# Side-chain changes at the interface of a nanobody and a SnoaL-like domain protein

The target is a SnoaL-like domain protein from Shimia: MLSSMTAFFAAWSETDAAKRADALESTMAETFSYCDPNAAESIGDLETLNSYIGLFIQYAPGATAAVVNCSATQGHHRVTVAFRMADGSEKLGQYFVELDAEGRVTRMVGFAGLGEPE

The starting binder is a nanobody (VHH): QVQLQESGGGLVQAGGSLRLSCAASGRTSRIVVVGWFRQAPGKEREFVAAILVRAGLTYDADSVKGRFAISRDNAKNTVYLQMNSLKPEDTAVYYCAAARHMVSASPPREWDYWGQGTQVTVSS

Structure prediction before any mutation:
Amino acid sequence: MLSSMTAFFAAWSETDAAKRADALESTMAETFSYCDPNAAESIGDLETLNSYIGLFIQYAPGATAAVVNCSATQGHHRVTVAFRMADGSEKLGQYFVELDAEGRVTRMVGFAGLGEPE
Amino acid sequence: QVQLQESGGGLVQAGGSLRLSCAASGRTSRIVVVGWFRQAPGKEREFVAAILVRAGLTYDADSVKGRFAISRDNAKNTVYLQMNSLKPEDTAVYYCAAARHMVSASPPREWDYWGQGTQVTVSS
């Protein structure tokens, strides 16, 4: 139930790059690190993050992302996200999230799926 | 590094179908996206389609949307381009490409690895 996470994942369905940039600016700390399995390197600036999300939207037009669970240990958050595709299918992922004192994101690390045992 | 080998090109009548394959070998664990480009005589190399290898999500150029489908064999390091309802203007050398970062219709220089190309010729 993190308000910054709700705003962050709403950006993943915003096709207007300027509106998406404004949302990210209000959500991300001045210094931050973002990565997930599709990023080659950690992303540490808003312009790169905005472009990256724009590329995802091209691959998944009409998809939405919603937080469906959140838990914390000593201020470190595990956020479970459902990506609901336009065709009705769903993909799950999890993010490790750290926030600053104002509740803005300082670190996000994304993982595909729920980490099923082998 | 990464080697890409295309196969499946050839001569086909308009309205027909053809399936291209791209087999990847070498240090493939860092590949994020695989795609297809094509180059007709006298033209620039143009984007055709791409797939995010882990997520399986695809992106197609408008010129081929609904006719071509990119996919990946979940058992192999092989990506396919199914080409249906082929037209003479689809005649080109088709190139497999791969990148270590997410790209889509980006310029060819944004892609890290390239195959040698396979000729597709569509006769009327």
């Amino acid at each position: 139930m993190l308000s910054s996470m709700t705003a962050f994942f709403a950006a993943w369905s915003e096709t207007d790059a300027a509106k998406r940039a404004d949302a990210l600016e209000s959500t991300m700390a001045e210094t931050f690190s973002y990565c997930d399995p599709n990023a080659a390197e950690s992303i540490g600036d808003l312009e790169t993050l905005n472009s990256y999300i724009g590329l995802f939207i091209q691959y998944a037009p009409g998809a939405t992302a919603a937080v469906v669970n959140c838990s914390a240990t000593q201020g470190h958050h595990r956020v479970t996200v459902a990506f609901r595709m336009a065709d009705g299918s769903e993909k799950l992922g999890q993010y490790f999230v750290e926030l600053d004192a104002e509740g803005r994101v300082t670190r996000m690390v994304g993982f595909a799926g729920l980490g099923e045992p082998e | 590094q990464v080697q890409l080998q295309e196969s499946g090109g050839g001569l086909v009548q308009a309205g027909g179908s053809l399936r291209l394959s791209c087999a990847a070998s070498g240090r493939t664990s860092r590949i994020v996206v695989v795609g297809w480009f094509r180059q007709a005589p006298g033209k620039e190399r143009e984007f055709v389609a791409a797939i995010l290898v882990r997520a399986g999500l695809t992106y197609d150029a408008d010129s081929v949307k609904g006719r071509f489908a990119i996919s990946r064999d979940n058992a192999k390091n092989t990506v396919y381009l199914q080409m249906n309802s082929l037209k003479p203007e689809d005649t080109a050398v088709y190139y497999c490409a791969a990148a270590r970062h997410m790209v889509s219709a980006s310029p060819p220089r944004e892609w890290d690895y390239w195959g040698q190309g396979t000729q597709v010729t569509v006769s009327s």

The site on the target comprises helix residues Y52, L55, F56, Q58 and Y59, strand residues F83, M85, K91, L92, G93, F111 and A112, and loop residues P37, N38, A39, A40, A60 and G113. Both chains are numbered sequentially, without an antibody numbering scheme. All structures and binding effects described here are computed, not measured.

In the starting model, binder A50, L52, L57 and Y59 in CDR2 and M102, V103 and S104 in CDR3 gather around target Y59. Binder V32 in CDR1 meets target N38, and binder R54 in CDR2 meets target P37. Each trial modifies, and is compared with, the best design so far, called the reference.

## 1. V32L, L52F and R54T

With V32L, L52F and R54T in the binder, predicted affinity is much lower, and the starting design remains the reference. The original V32, L52 and R54 rest against target N38, Y59 and P37, respectively. The variant cannot be placed reliably, so its contacts are unknown. Two enlarged side chains may crowd the interface, but their effect cannot be separated from the loss of the arginine.

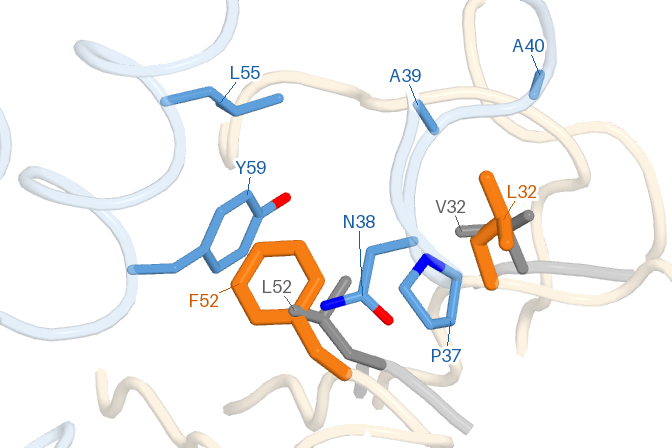
Binder changes V32L and L52F near target P37, N38 and Y59, with old side chains gray, new ones orange and target residues blue. Here and below, any dashes link polar atoms that lie close in one sampled model; the discussion ignores those that don't recur across predictions.

## 2. L52F, T58Y, Y59F and R100D

The combination of L52F, T58Y, Y59F and R100D scores far below the reference and is dropped. Before the changes, binder L52 and Y59 both lie against target Y59, while binder T58 and R100 only graze the target. No dependable binding arrangement emerges afterward. L52F is shared with trial 1, which casts suspicion on a bulky ring there without isolating it.

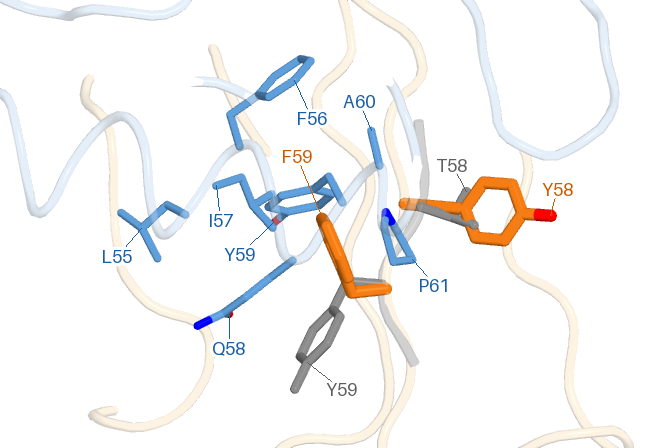
Binder changes Y59F and T58Y beside target Q58, Y59 and A60, with the variant laid onto the reference pose.

## 3. L57V

L57V alone makes the modelled interaction much weaker, leaving the reference unchanged. Binder L57 contacts the rings of target F56 and Y59, whereas the valine variant has no well-defined position on the target. Valine is shorter and branches closer to the backbone, so this interface appears to depend on the reach of leucine.

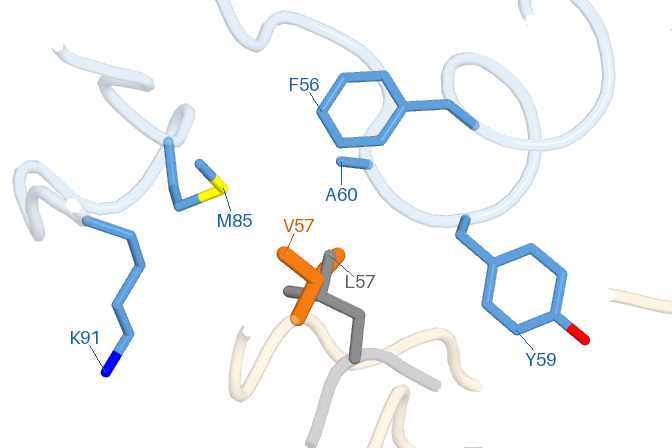
Binder change L57V with target F56, Y59, A60 and M85.

## 4. L57V, Y59D and S104D

Adding Y59D and S104D to L57V also gives much lower predicted affinity than the reference, and none is kept. Binder Y59 originally lies along target Q58 and Y59, and binder S104 hydrogen-bonds to target Q58. The new placement is too uncertain to interpret. Charges beside an aromatic surface could be costly, but L57V already produces a large loss by itself.

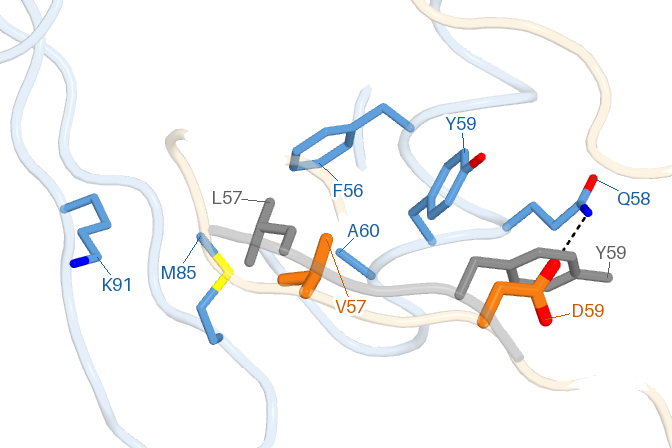
Binder changes L57V and Y59D near target F56, Q58 and Y59.

## 5. M102L

M102L is predicted to destabilize the complex and is not retained. Binder M102 sits among target N38, Y52, L55 and Y59. Leucine keeps these neighbours and adds a hydrogen bond between its backbone and that of target N38, so the contacts do not explain the decline.

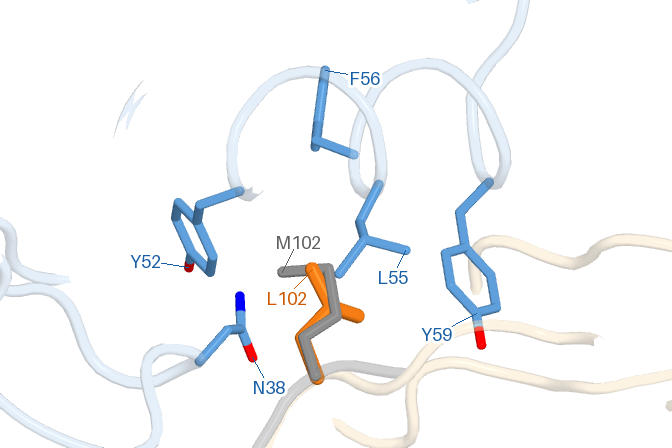
Binder change M102L among target N38, Y52, L55, F56 and Y59.

## 6. A55F

The modelled interaction gets stronger with A55F, and this variant becomes the reference. Binder A55 in CDR2 scarcely reaches target K91, while phenylalanine nestles against target F56, F83, M85 and K91. Aromatic rings, a methionine and the hydrocarbon stem of a lysine suit a large nonpolar group, and covering them probably accounts for the gain.

Other contacts shift as well. Binder L57 now reaches target A60 and M85, and binder M102 exchanges its packing against target N38 for a backbone hydrogen bond.

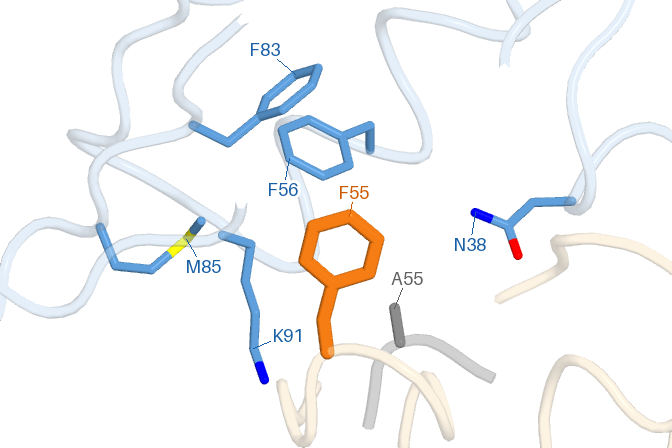
Binder change A55F with target F56, F83, M85 and K91.

## 7. G56D, L57V, M102L and S104D

Together, G56D, L57V, M102L and S104D raise predicted affinity, and all four join F55 in the new reference. Binder V57 keeps target A60 and M85 but releases Y59. Binder L102 adds target Y59 to the methionine's contacts with Y52, L55 and F56, and preserves the backbone bond to N38. Both aspartates make only glancing contact, and the hydrogen bond from binder S104 to target Q58 is lost. Elsewhere, binder V33 replaces A50 against target Y59, and binder H101 gains target A39.

L57V and M102L were each unfavorable in the starting design. One plausible reading is that F55 now anchors CDR2 and makes the reach of L57 less necessary, although the aspartates could also be responsible. A change that loses alone can thus belong to a winning combination.

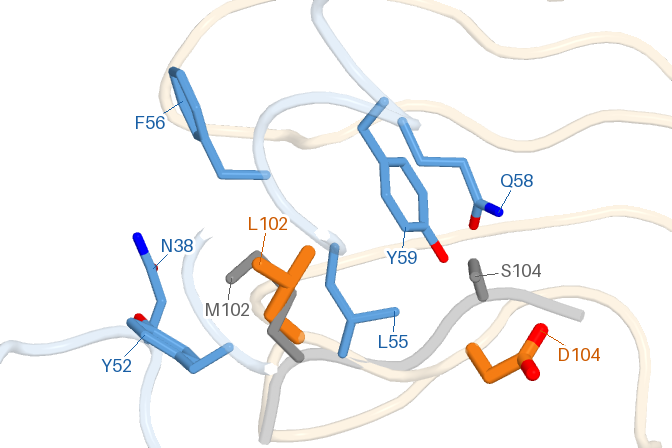
Binder changes M102L and S104D near target N38, Y52, L55, F56, Q58 and Y59.

## 8. V57I, H101Q and E110K

The variant carrying V57I, H101Q and E110K scores far below the reference and is set aside. Binder I57 adds contacts with target F56 and Y59, but binder F55 loses target F56 and F83, and binder R54 loses target A112. Binder Q101 holds target A40 without A39, and position 110 has no lasting contact before or after. The isoleucine may compete with F55 for space, though the charge reversal at 110 could also act indirectly.

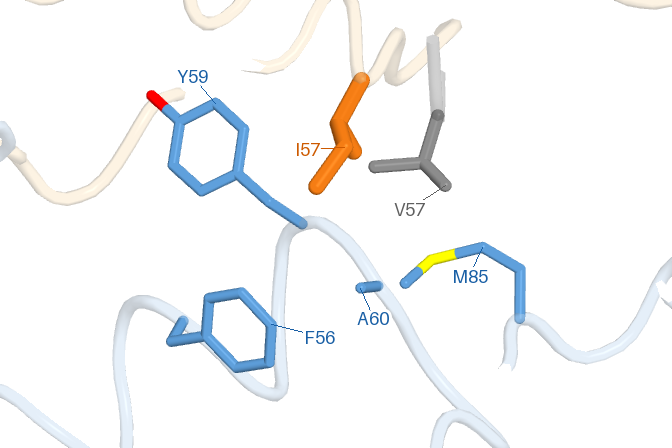
Binder change V57I beside target F56, Y59, A60 and M85.

## 9. R54S, F55Y, H101Y and D104L

Predicted affinity is lower with R54S, F55Y, H101Y and D104L, so the reference stands. Binder Y55 retains the partners of phenylalanine, Y101 adds target N38, and L104 settles against target L55. Binder S54 loses the arginine's contact with target A112. That loss, or the cost of placing a tyrosine hydroxyl in nonpolar surroundings, may outweigh the added contacts.

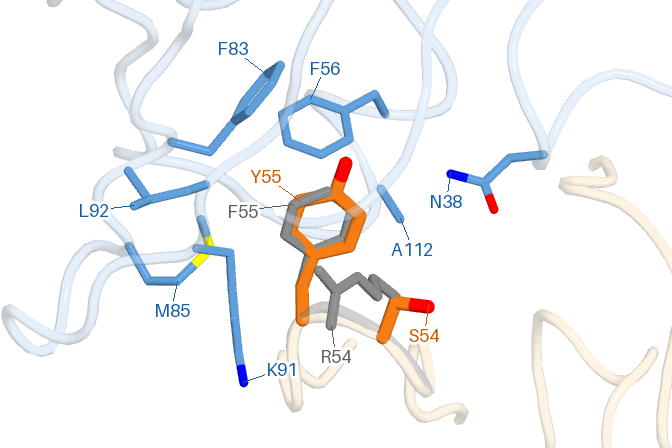
Binder changes F55Y and R54S with target F56, F83, M85, K91 and A112.

## 10. R54N, F55S and D104R

R54N, F55S and D104R weaken the modelled interaction and are not carried forward. Binder N54 hydrogen-bonds to the backbone of target P37, and binder R104 leans on target L55. However, the small, polar S55 gives up target F56, F83 and M85. Binder V57 also loses target M85, and binder L102 loses its backbone bond to target N38. Uncovering the nonpolar patch is a likely contributor, consistent with trial 6.

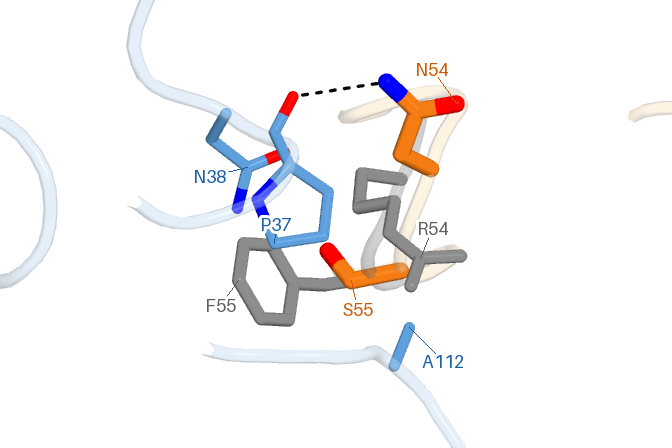
Binder changes F55S and R54N near target P37, N38 and A112, with the old binder laid onto the new pose.

## 11. F55M, V57I, H101Q and P107D

With F55M, V57I, H101Q and P107D, predicted affinity is essentially unchanged, and the reference is kept. Binder M55 only skims the patch that phenylalanine covers, while binder I57 contacts target F56, M85 and K91. Binder D56 gains a backbone hydrogen bond to target K91, but binder L102 loses its bond to target N38. Binder Q101 makes only light contact, and position 107 stays without a steady partner.

V57I and H101Q also appear in trial 8, so they do not always bring a large loss. Isoleucine may fit better beside a flexible methionine and take over part of the ring's role, though the two trials differ elsewhere too.

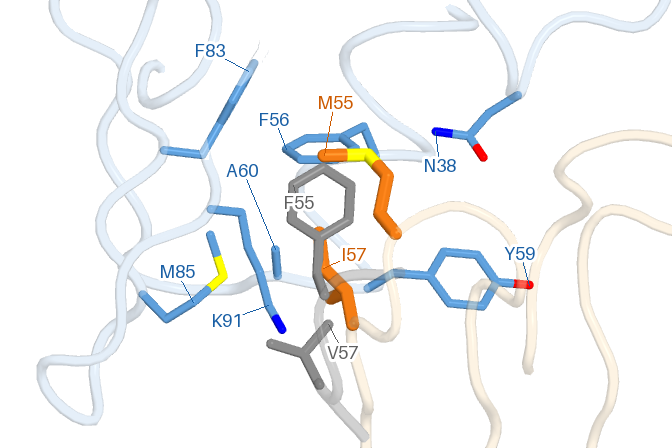
Binder changes V57I and F55M with target F56, F83, M85 and K91.

## 12. F55L, V57T and L102N

F55L, V57T and L102N are predicted to destabilize the complex greatly, and the reference holds. The original binder residues together cover target Y52, L55, F56, Y59, A60, F83, M85 and K91. The variant yields no trustworthy model of the complex. Shrinking one nonpolar side chain while making two others polar plausibly removes much of the hydrophobic core of the interface.

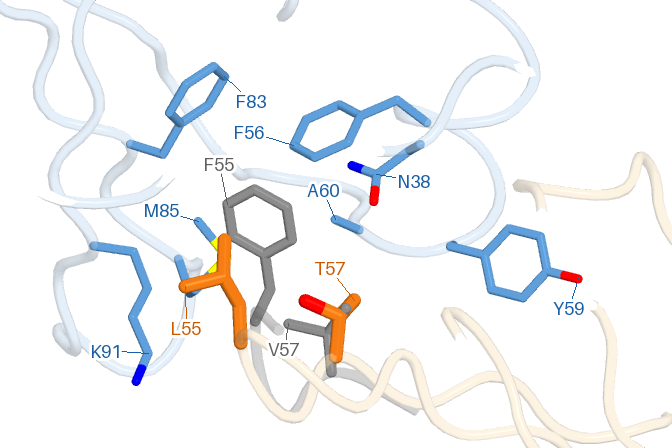
Binder changes F55L and V57T near target F56, A60, F83 and M85, with the variant laid onto the reference pose.

## 13. Y59L, R100L and H101E

The design with Y59L, R100L and H101E scores above the reference and replaces it. Binder L59 contacts target Q58 and Y59 as the tyrosine did, and position 100 has no persistent contact in either form. Binder E101 keeps the histidine's contacts with target A39 and A40 and adds a hydrogen bond to the A40 backbone. A carboxylate is a good acceptor for a backbone NH, making this bond a reasonable explanation, but none of the three changes is tested alone.

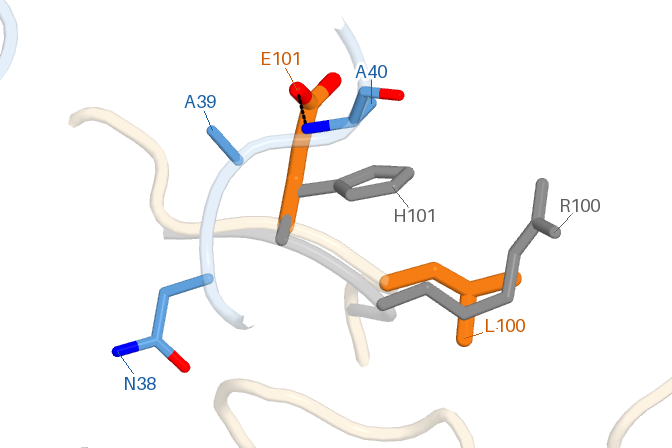
Binder changes H101E and R100L with target N38, A39 and A40.

## 14. F55A, V57L, P108R and W111Y

The modelled interaction becomes much weaker with F55A, V57L, P108R and W111Y, which are discarded. In the reference, binder F55 and V57 both contact the nonpolar surface around target M85, binder W111 brushes target Y59, and binder P108 has no steady partner. Where the variant sits is unresolved. Reversing A55F probably contributes, although the two CDR3 changes might also alter the loop's shape.

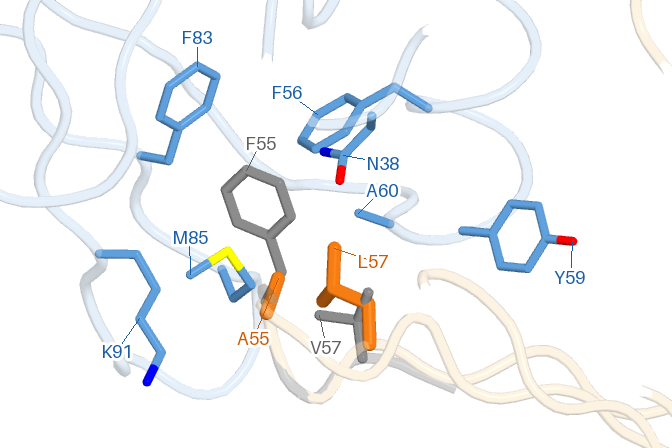
Binder changes V57L and F55A near target F56, Y59, F83 and M85, with the variant laid onto the reference pose.

## 15. L52K, F55W and D104S

Predicted affinity falls sharply with L52K, F55W and D104S, and the reference is retained. Binder K52 trades the leucine's contact with target Y59 for a hydrogen bond to target N38. Binder W55 has the same partners as phenylalanine, and position 104 remains marginal. A hydrogen bond that binder R54 makes to the backbone of target L92 in the reference disappears. Partial burial of the lysine's charge, or displacement of CDR2 by the larger ring, could explain the result.

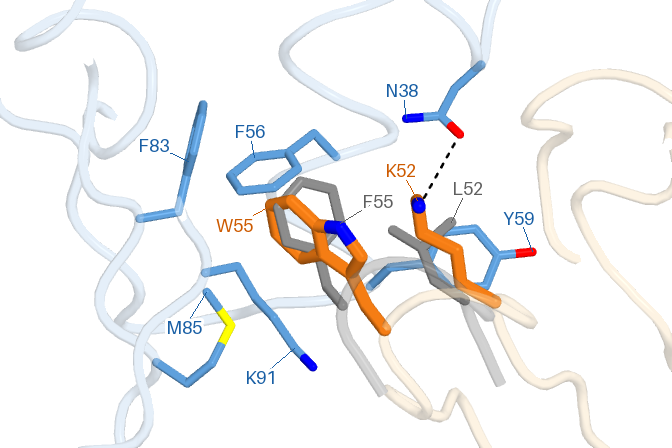
Binder changes F55W and L52K with target N38, F56, Y59, F83 and M85.

## 16. R54Y, F55L and L102R

R54Y, F55L and L102R give a design that scores far below the reference and is not adopted. The changes remove the arginine that meets target L92 and A112, shrink the ring against target F83 and M85, and put a charge where leucine meets target Y52, L55, F56 and Y59. The new contacts cannot be assigned with confidence. Arginine seems poorly suited to that nonpolar cluster, but any of the three changes could contribute.

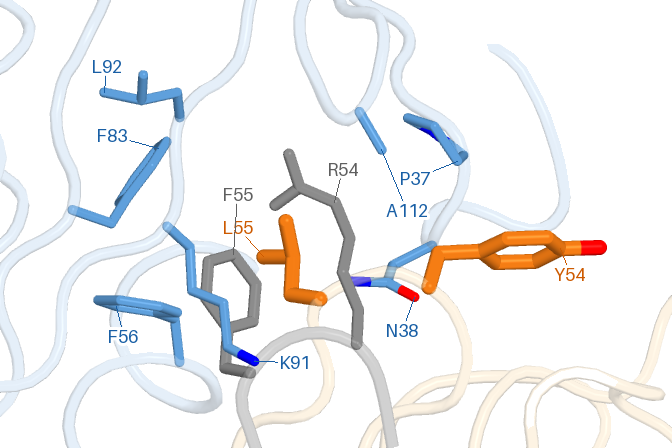
Binder changes R54Y and F55L near target F56, F83, K91, L92 and A112.

## The resulting design

The best design overall is the one from trial 13: QVQLQESGGGLVQAGGSLRLSCAASGRTSRIVVVGWFRQAPGKEREFVAAILVRFDVTLDADSVKGRFAISRDNAKNTVYLQMNSLKPEDTAVYYCAAALELVDASPPREWDYWGQGTQVTVSS

It carries A55F, G56D, L57V, Y59L, R100L, H101E, M102L and S104D. Its predicted affinity is much higher than that of the starting design, and its interface is modelled with confidence.

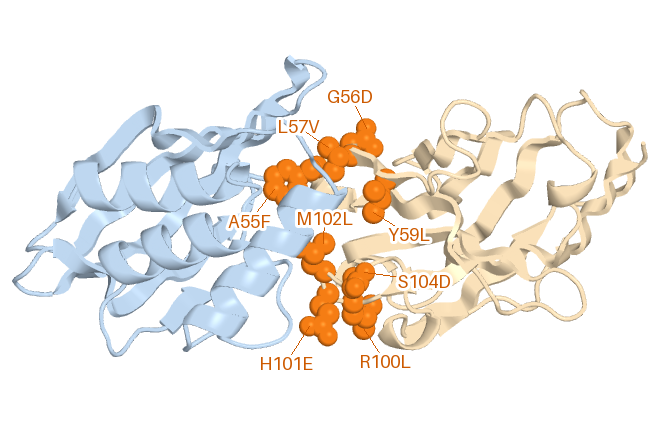
The whole final complex, with the target pale blue, the binder pale orange and side chains that differ from the start as orange spheres.

## What this target wants from a binder

The predictions favor nonpolar coverage of two adjoining surfaces. Binder position 55 covers target F56, F83, M85 and K91, and phenylalanine there is the only improvement shown by a single change. Beside it, a compact valine at 57 reaches target Y59, A60 and M85. Leucine at binder 102 covers target Y52, L55, F56 and Y59. These choices depend on context, since V57 and L102 appear in improved designs only once F55 is present.

Around this core, the favored design surrounds target Y59 with aliphatic side chains at binder 33, 52 and 59. Its hydrogen bonds involve backbone atoms: binder R54 and E101 bond to the main chain of target L92 and A40, and the main chain of binder L102 and V103 bonds to target N38 and Y59. Aspartate is tolerated at the peripheral binder positions 56 and 104.

The predictions disfavor designs with a small or polar residue at binder 55, a polar or charged residue at 102, or phenylalanine or lysine at 52. Larger rings at 55 and replacements of R54 also occur only in designs that score lower. These cautions rest largely on combined changes, so individual blame is uncertain. Extra contacts alone do not ensure higher predicted affinity, particularly when they come at the expense of the nonpolar core.